Q: The target is a bacterial PTS EIIB type-2 domain-containing protein.

Target sequence: MKVSKIMCACGSGLGSSLMVEMNIQDVLKKMGIEGISVSHSTTSDVKPGAADLFVVGRDLADFIKDVPEEQIIVLQNIIDKNELEEKLREKNIEA

Starting minibinder sequence: SKYDKYELKLIDLVKWYFEDGVDVEKILDEELETDDPEFIKMARDFLRELKNNPKIKSPEDGYRLLQKYMNKFFENQ

A: The structures and changes in binding described here are all predictions, not measurements.

Q: The first candidate changes the binder's glutamate 7 to tyrosine and proline 59 to methionine. What happens?

A: Predicted binding is improved. Tyr7 keeps glutamate's contact with target Ile79 and also reaches Met19, while Met59 rests against target Leu18, which proline only grazes. Fuller coverage of these hydrophobic side chains probably helps, though neither substitution can be credited alone. This becomes the parent sequence.

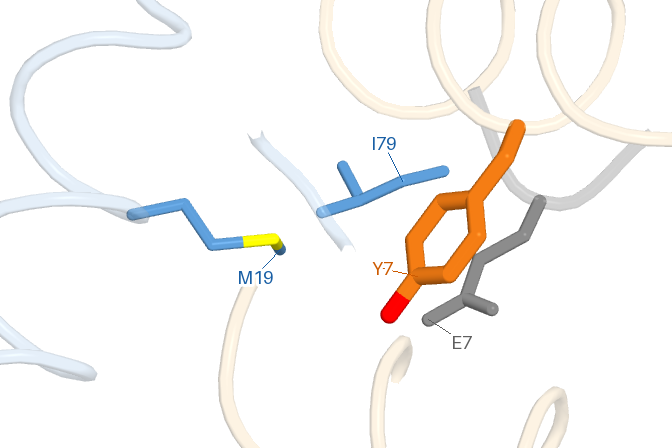
Glutamate 7 to tyrosine, with the old side chain gray, the new one orange, and target Met19 and Ile79 blue. Each close-up shows one of several predicted models, with close polar atoms joined by dashes; the text goes by what most predictions agree on, which may be fewer bonds.

Q: What about tyrosine 63 to phenylalanine with arginine 64 to lysine?

A: Predicted binding is much weaker. In the parent sequence, Tyr63 lies against target Leu18, Met19 and Met22, and Arg64 forms a salt bridge with target Asp26. Both substitutions are conservative, yet the candidate cannot be placed reliably on the target, so the cause is unresolved.

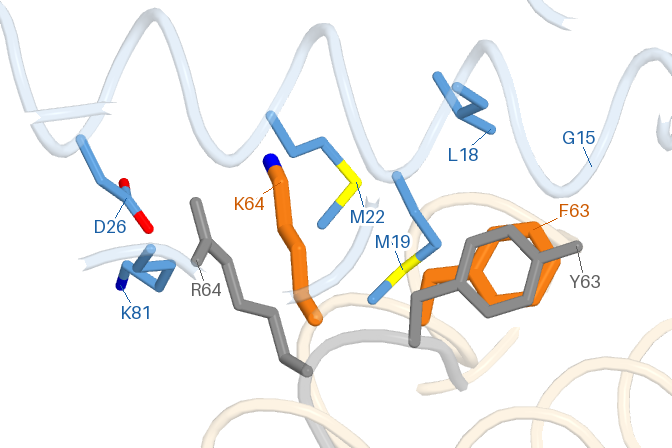
Tyrosine 63 to phenylalanine and arginine 64 to lysine, near target Leu18, Met19, Met22 and Asp26.

Q: And lysine 15 to isoleucine with glutamine 67 to phenylalanine?

A: This pair greatly reduces predicted binding. Lys15 only brushes the target, whereas Gln67 touches target Met19 and hydrogen-bonds to Asn23. A phenylalanine side chain cannot make that bond, which may matter, but there is no dependable structure to check.

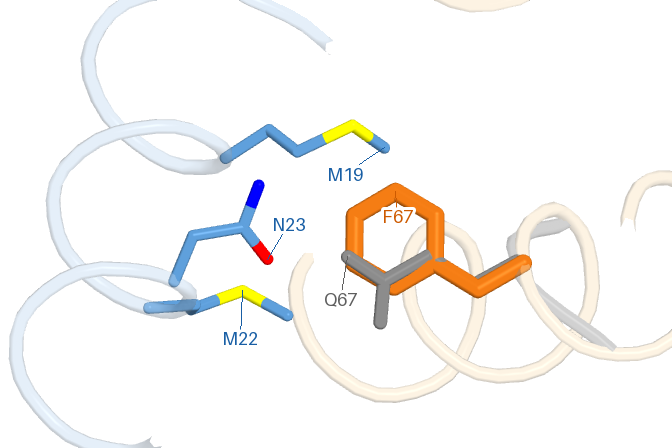
Glutamine 67 to phenylalanine, overlaid on the parent's pose beside target Met19, Met22 and Asn23.

Q: How does aspartate 4 to asparagine with glutamine 67 to aspartate fare?

A: Predicted binding is far weaker. Both original residues make hydrogen bonds, Asp4 to target Asn77 and Gln67 to target Asn23. The replacements remain polar, but altered charge or reach could disrupt those bonds. The new arrangement is too uncertain to tell.

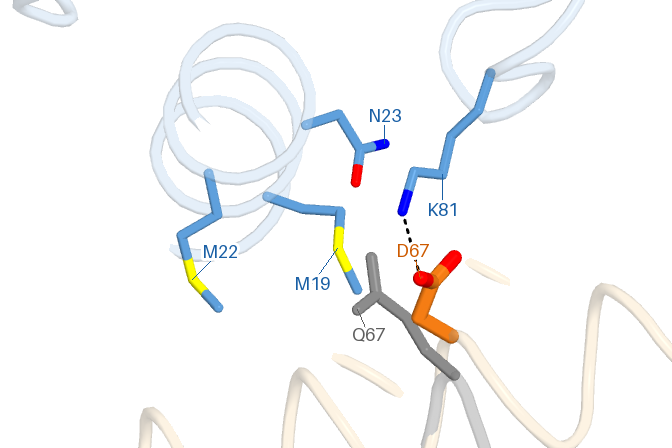
Glutamine 67 to aspartate, with target Met19, Met22, Asn23 and Lys81.

Q: What does leucine 66 to tyrosine do?

A: It sharply reduces predicted binding. Leu66 makes only glancing contact with target Met19. A bulky ring may not fit at this point on the binder's fourth helix, although no trustworthy complex emerges to support that idea.

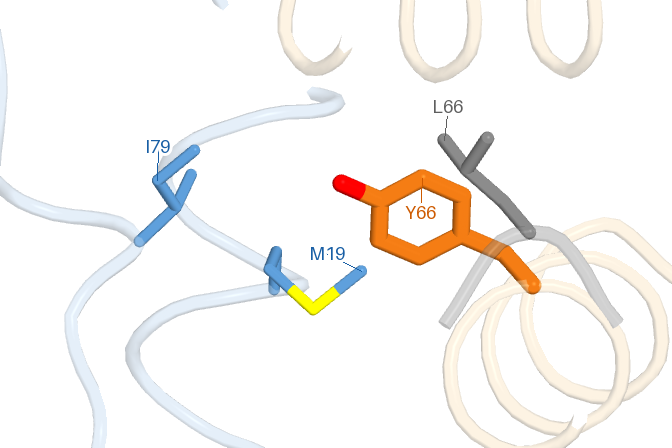
Leucine 66 to tyrosine, near target Met19 and Ile79.

Q: And aspartate 12 to serine?

A: Predicted binding is essentially unchanged. Asp12 has no consistent target contact, while Ser12 hydrogen-bonds to the backbone of target Leu14. That bond may merely replace one with water. The parent sequence keeps Asp12.

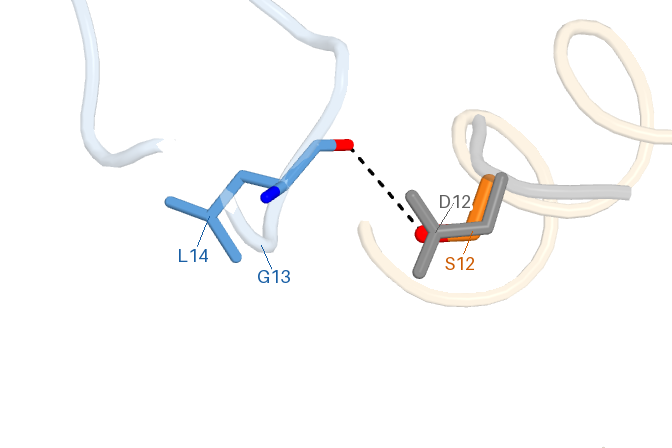
Aspartate 12 to serine, beside target Gly13 and Leu14.

Q: What about glutamate 60 to arginine?

A: Predicted binding is much stronger. Both residues touch target Met22, but Arg60 adds a salt bridge with target Glu21 and a hydrogen bond to Gln25. The likely benefit is that a long, positive side chain replaces a negative one near an acidic target residue. Arg60 joins the parent sequence.

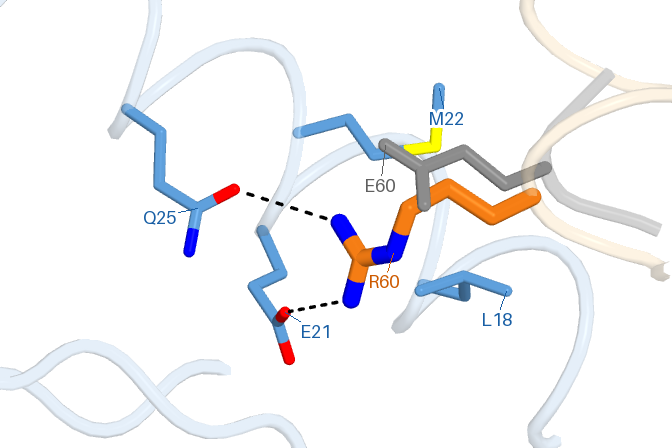
Glutamate 60 to arginine, with target Leu18, Glu21, Met22 and Gln25.

Q: The next candidate combines tyrosine 63 to isoleucine and glutamine 67 to phenylalanine. How does it compare?

A: Predicted binding is greatly reduced. Ile63 still meets target Leu18, Met19 and Met22 but misses Gly15. Phe67 lies against both target methionines without bonding to Asn23. Elsewhere, binder Ile11 loses target Ser16, and binder Arg60 loses its bond to target Gln25. Hydrophobic contact apparently cannot make up for these losses, though the substitutions' effects are not separable.

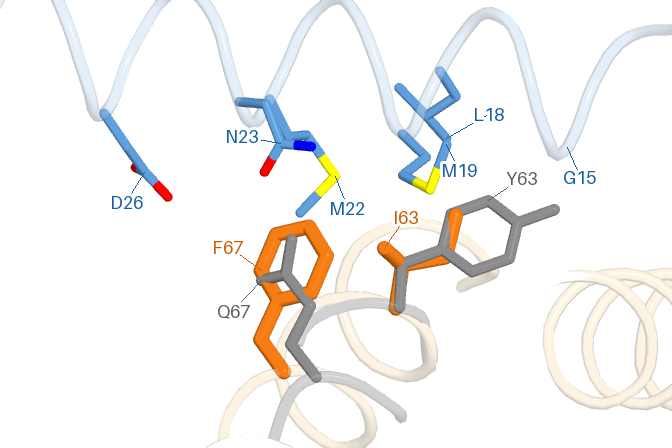
Tyrosine 63 to isoleucine and glutamine 67 to phenylalanine, with target Gly15, Leu18, Met19, Met22 and Asn23.

Q: What comes of aspartate 4 to histidine with tyrosine 7 to arginine?

A: The result is far weaker predicted binding. Asp4 and Tyr7 both sit against target Ile79, and Asp4 bonds to target Asn77. Changing shape and charge here may spoil that fit, but the candidate's contacts cannot be assigned with confidence.

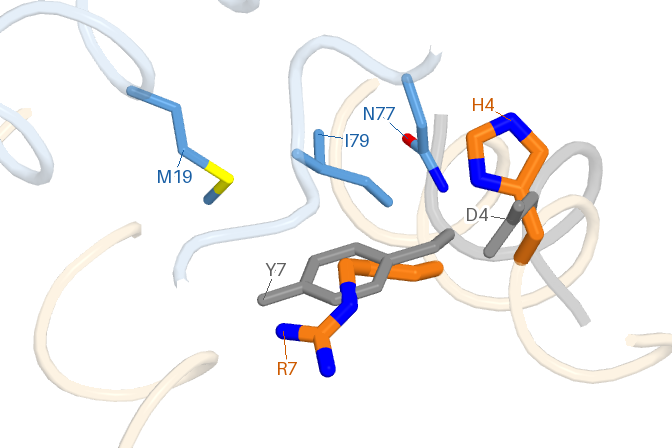
Aspartate 4 to histidine and tyrosine 7 to arginine, near target Met19, Asn77 and Ile79.

Q: And isoleucine 11 to valine?

A: Predicted binding is reduced. Ile11 touches target Gly15, Ser16 and Met19, while valine, one carbon smaller, no longer reaches Gly15. Target Met19 also gains contact with binder Tyr7 but loses it with Gln67. Valine probably leaves the space underfilled.

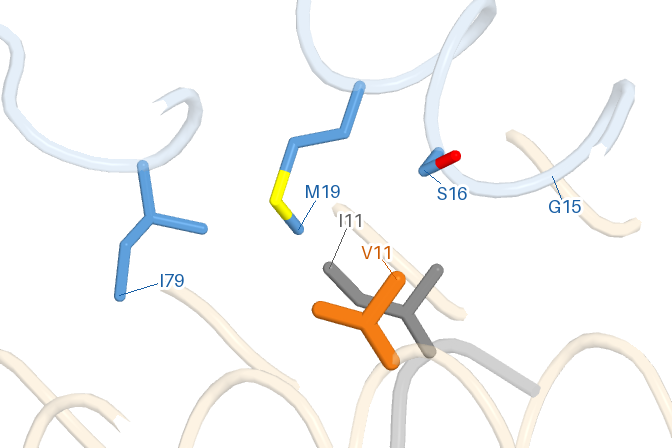
Isoleucine 11 to valine, with target Gly15, Ser16, Met19 and Ile79.

Q: What happens with glutamine 67 to isoleucine?

A: Predicted binding is much weaker. Isoleucine lacks the amide that bonds to target Asn23, and no reliable binding arrangement is found. Because this substitution stands alone, it points more directly to a need for glutamine's polar tip or its shape.

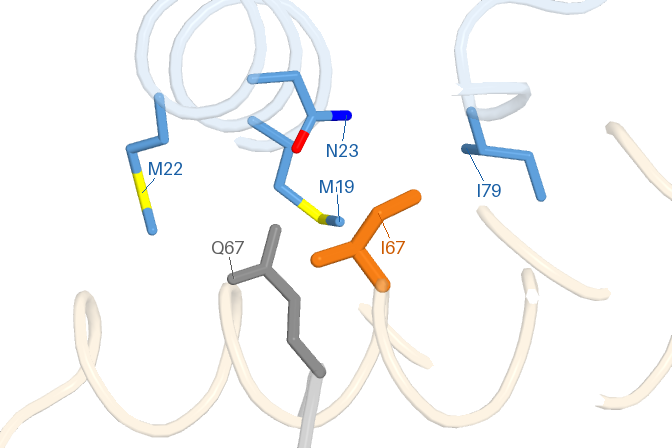
Glutamine 67 to isoleucine, near target Met19, Met22 and Asn23.

Q: How about isoleucine 11 to tyrosine?

A: This weakens predicted binding. Tyr11 keeps target Met19 and reaches Ile79 but gives up Gly15 and Ser16. Binder Arg60 and Gln67 also lose their respective contacts with target Gln25 and Met19. Together with valine, this suggests a site suited to isoleucine's size.

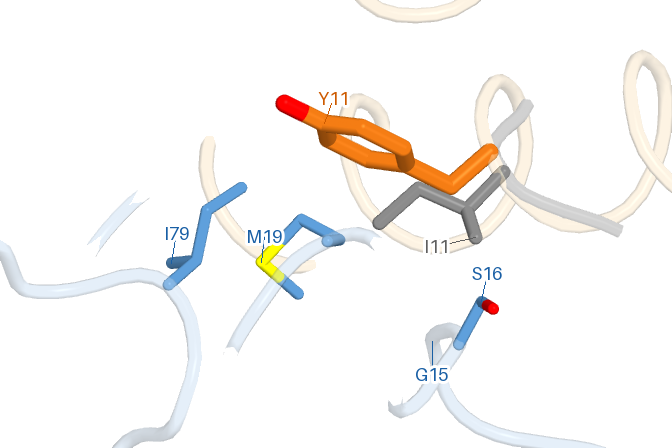
Isoleucine 11 to tyrosine, with target Gly15, Ser16, Met19 and Ile79.

Q: And arginine 64 to tyrosine?

A: Predicted binding is sharply reduced. Tyr64 preserves contact with target Met22 but loses the salt bridge to Asp26. Arginine sits near the similarly charged target Lys81, yet its pairing with Asp26 seems to outweigh any repulsion.

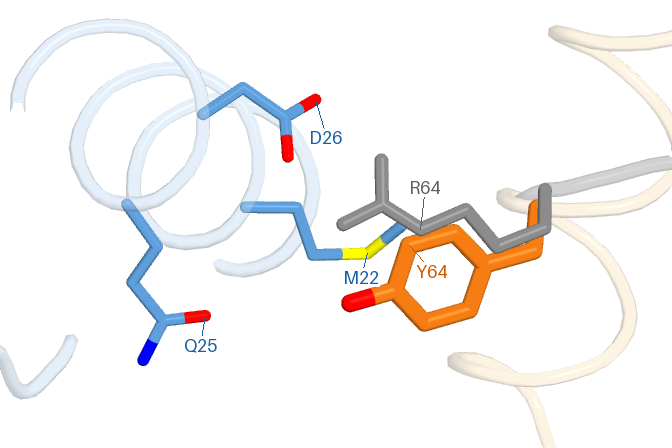
Arginine 64 to tyrosine, beside target Met22, Gln25 and Asp26.

Q: What about aspartate 4 to asparagine with arginine 60 to tryptophan?

A: This candidate has far weaker predicted binding. Tryptophan cannot reproduce arginine's salt bridge with target Glu21, and Asn4 may alter the bond to target Asn77. With the binder's placement unclear, either or both could be responsible.

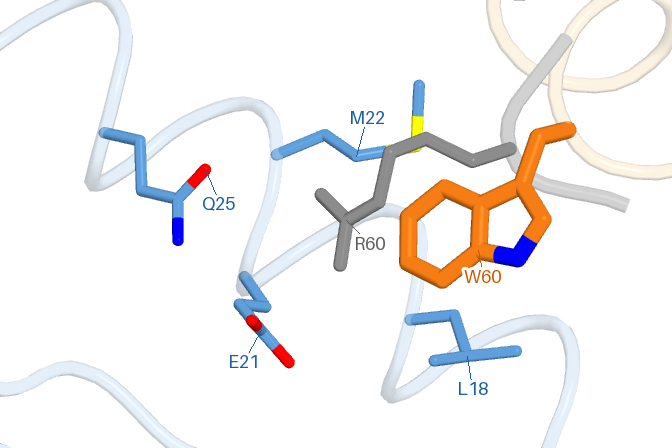
Arginine 60 to tryptophan, with target Leu18, Glu21, Met22 and Gln25.

Q: What does arginine 64 to glutamate do?

A: It greatly reduces predicted binding. Glu64 still touches target Met22, but the salt bridge is gone, and its negative charge may repel target Asp26. As with tyrosine, contact with Met22 alone appears insufficient.

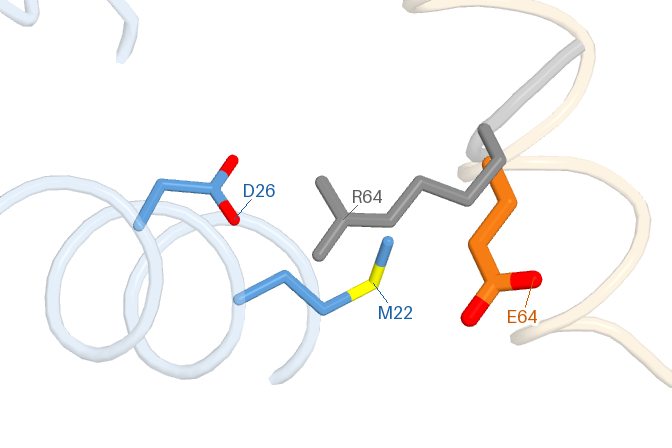
Arginine 64 to glutamate, beside target Met22 and Asp26.

Q: And lysine 15 to glutamate?

A: Predicted binding is improved. Lysine only skims target Leu14 and Gly15, whereas Glu15 settles against both and hydrogen-bonds to the Gly15 backbone. Binder Leu8 gains contact with target Ile79, and binder Glu19 with target Leu14. A target helix begins here, and the free backbone NH groups at such a site plausibly suit a carboxylate. Glu15 is carried forward.

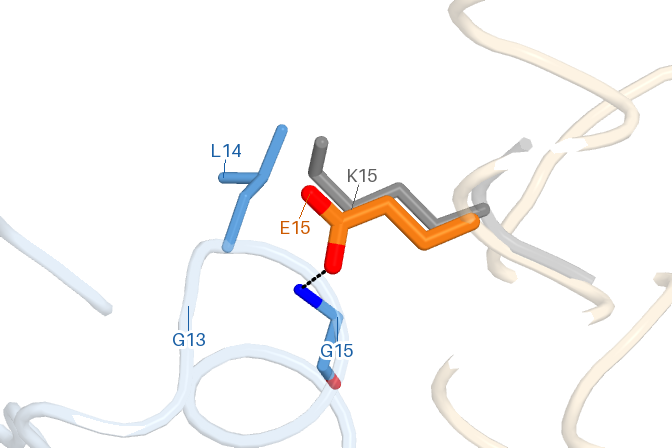
Lysine 15 to glutamate, with target Gly13, Leu14 and Gly15.

Q: Which candidate is best overall?

A: The one combining glutamate 7 to tyrosine, lysine 15 to glutamate, proline 59 to methionine and glutamate 60 to arginine. Its predicted binding is much stronger than the starting design's, and its interface is modelled with confidence.

Final sequence: SKYDKYYLKLIDLVEWYFEDGVDVEKILDEELETDDPEFIKMARDFLRELKNNPKIKSMRDGYRLLQKYMNKFFENQ

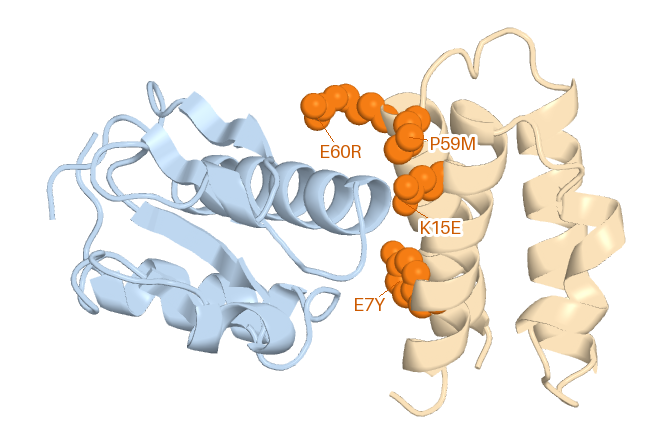
The whole final complex, with the target pale blue, the binder pale orange, and side chains that differ from the start as orange spheres.

Q: So what does this target want from a binder?

A: The predictions favor hydrophobic coverage of target Leu14, Leu18, Met19, Met22 and Ile79, bordered by well-matched polar partners.

On the binder's first helix, they favor isoleucine at 11, against target Gly15, Ser16 and Met19, and glutamate at 15 to accept a backbone hydrogen bond. Binder Asp4, Tyr7 and Leu8 cover target Ile79, with Asp4 also bonding to target Asn77.

On the fourth helix, they favor arginines at 60 and 64, opposite target Glu21 and Asp26, and glutamine at 67 for target Asn23. Binder Met59 and Tyr63 supply hydrophobic contact. Preferences at 4, 7, 59 and 63 are less certain, because those positions change only in paired substitutions.

The predictions argue against shrinking or enlarging Ile11, placing a bulky ring at 66, removing the positive charge at 64, or trading Gln67 for a hydrophobic residue.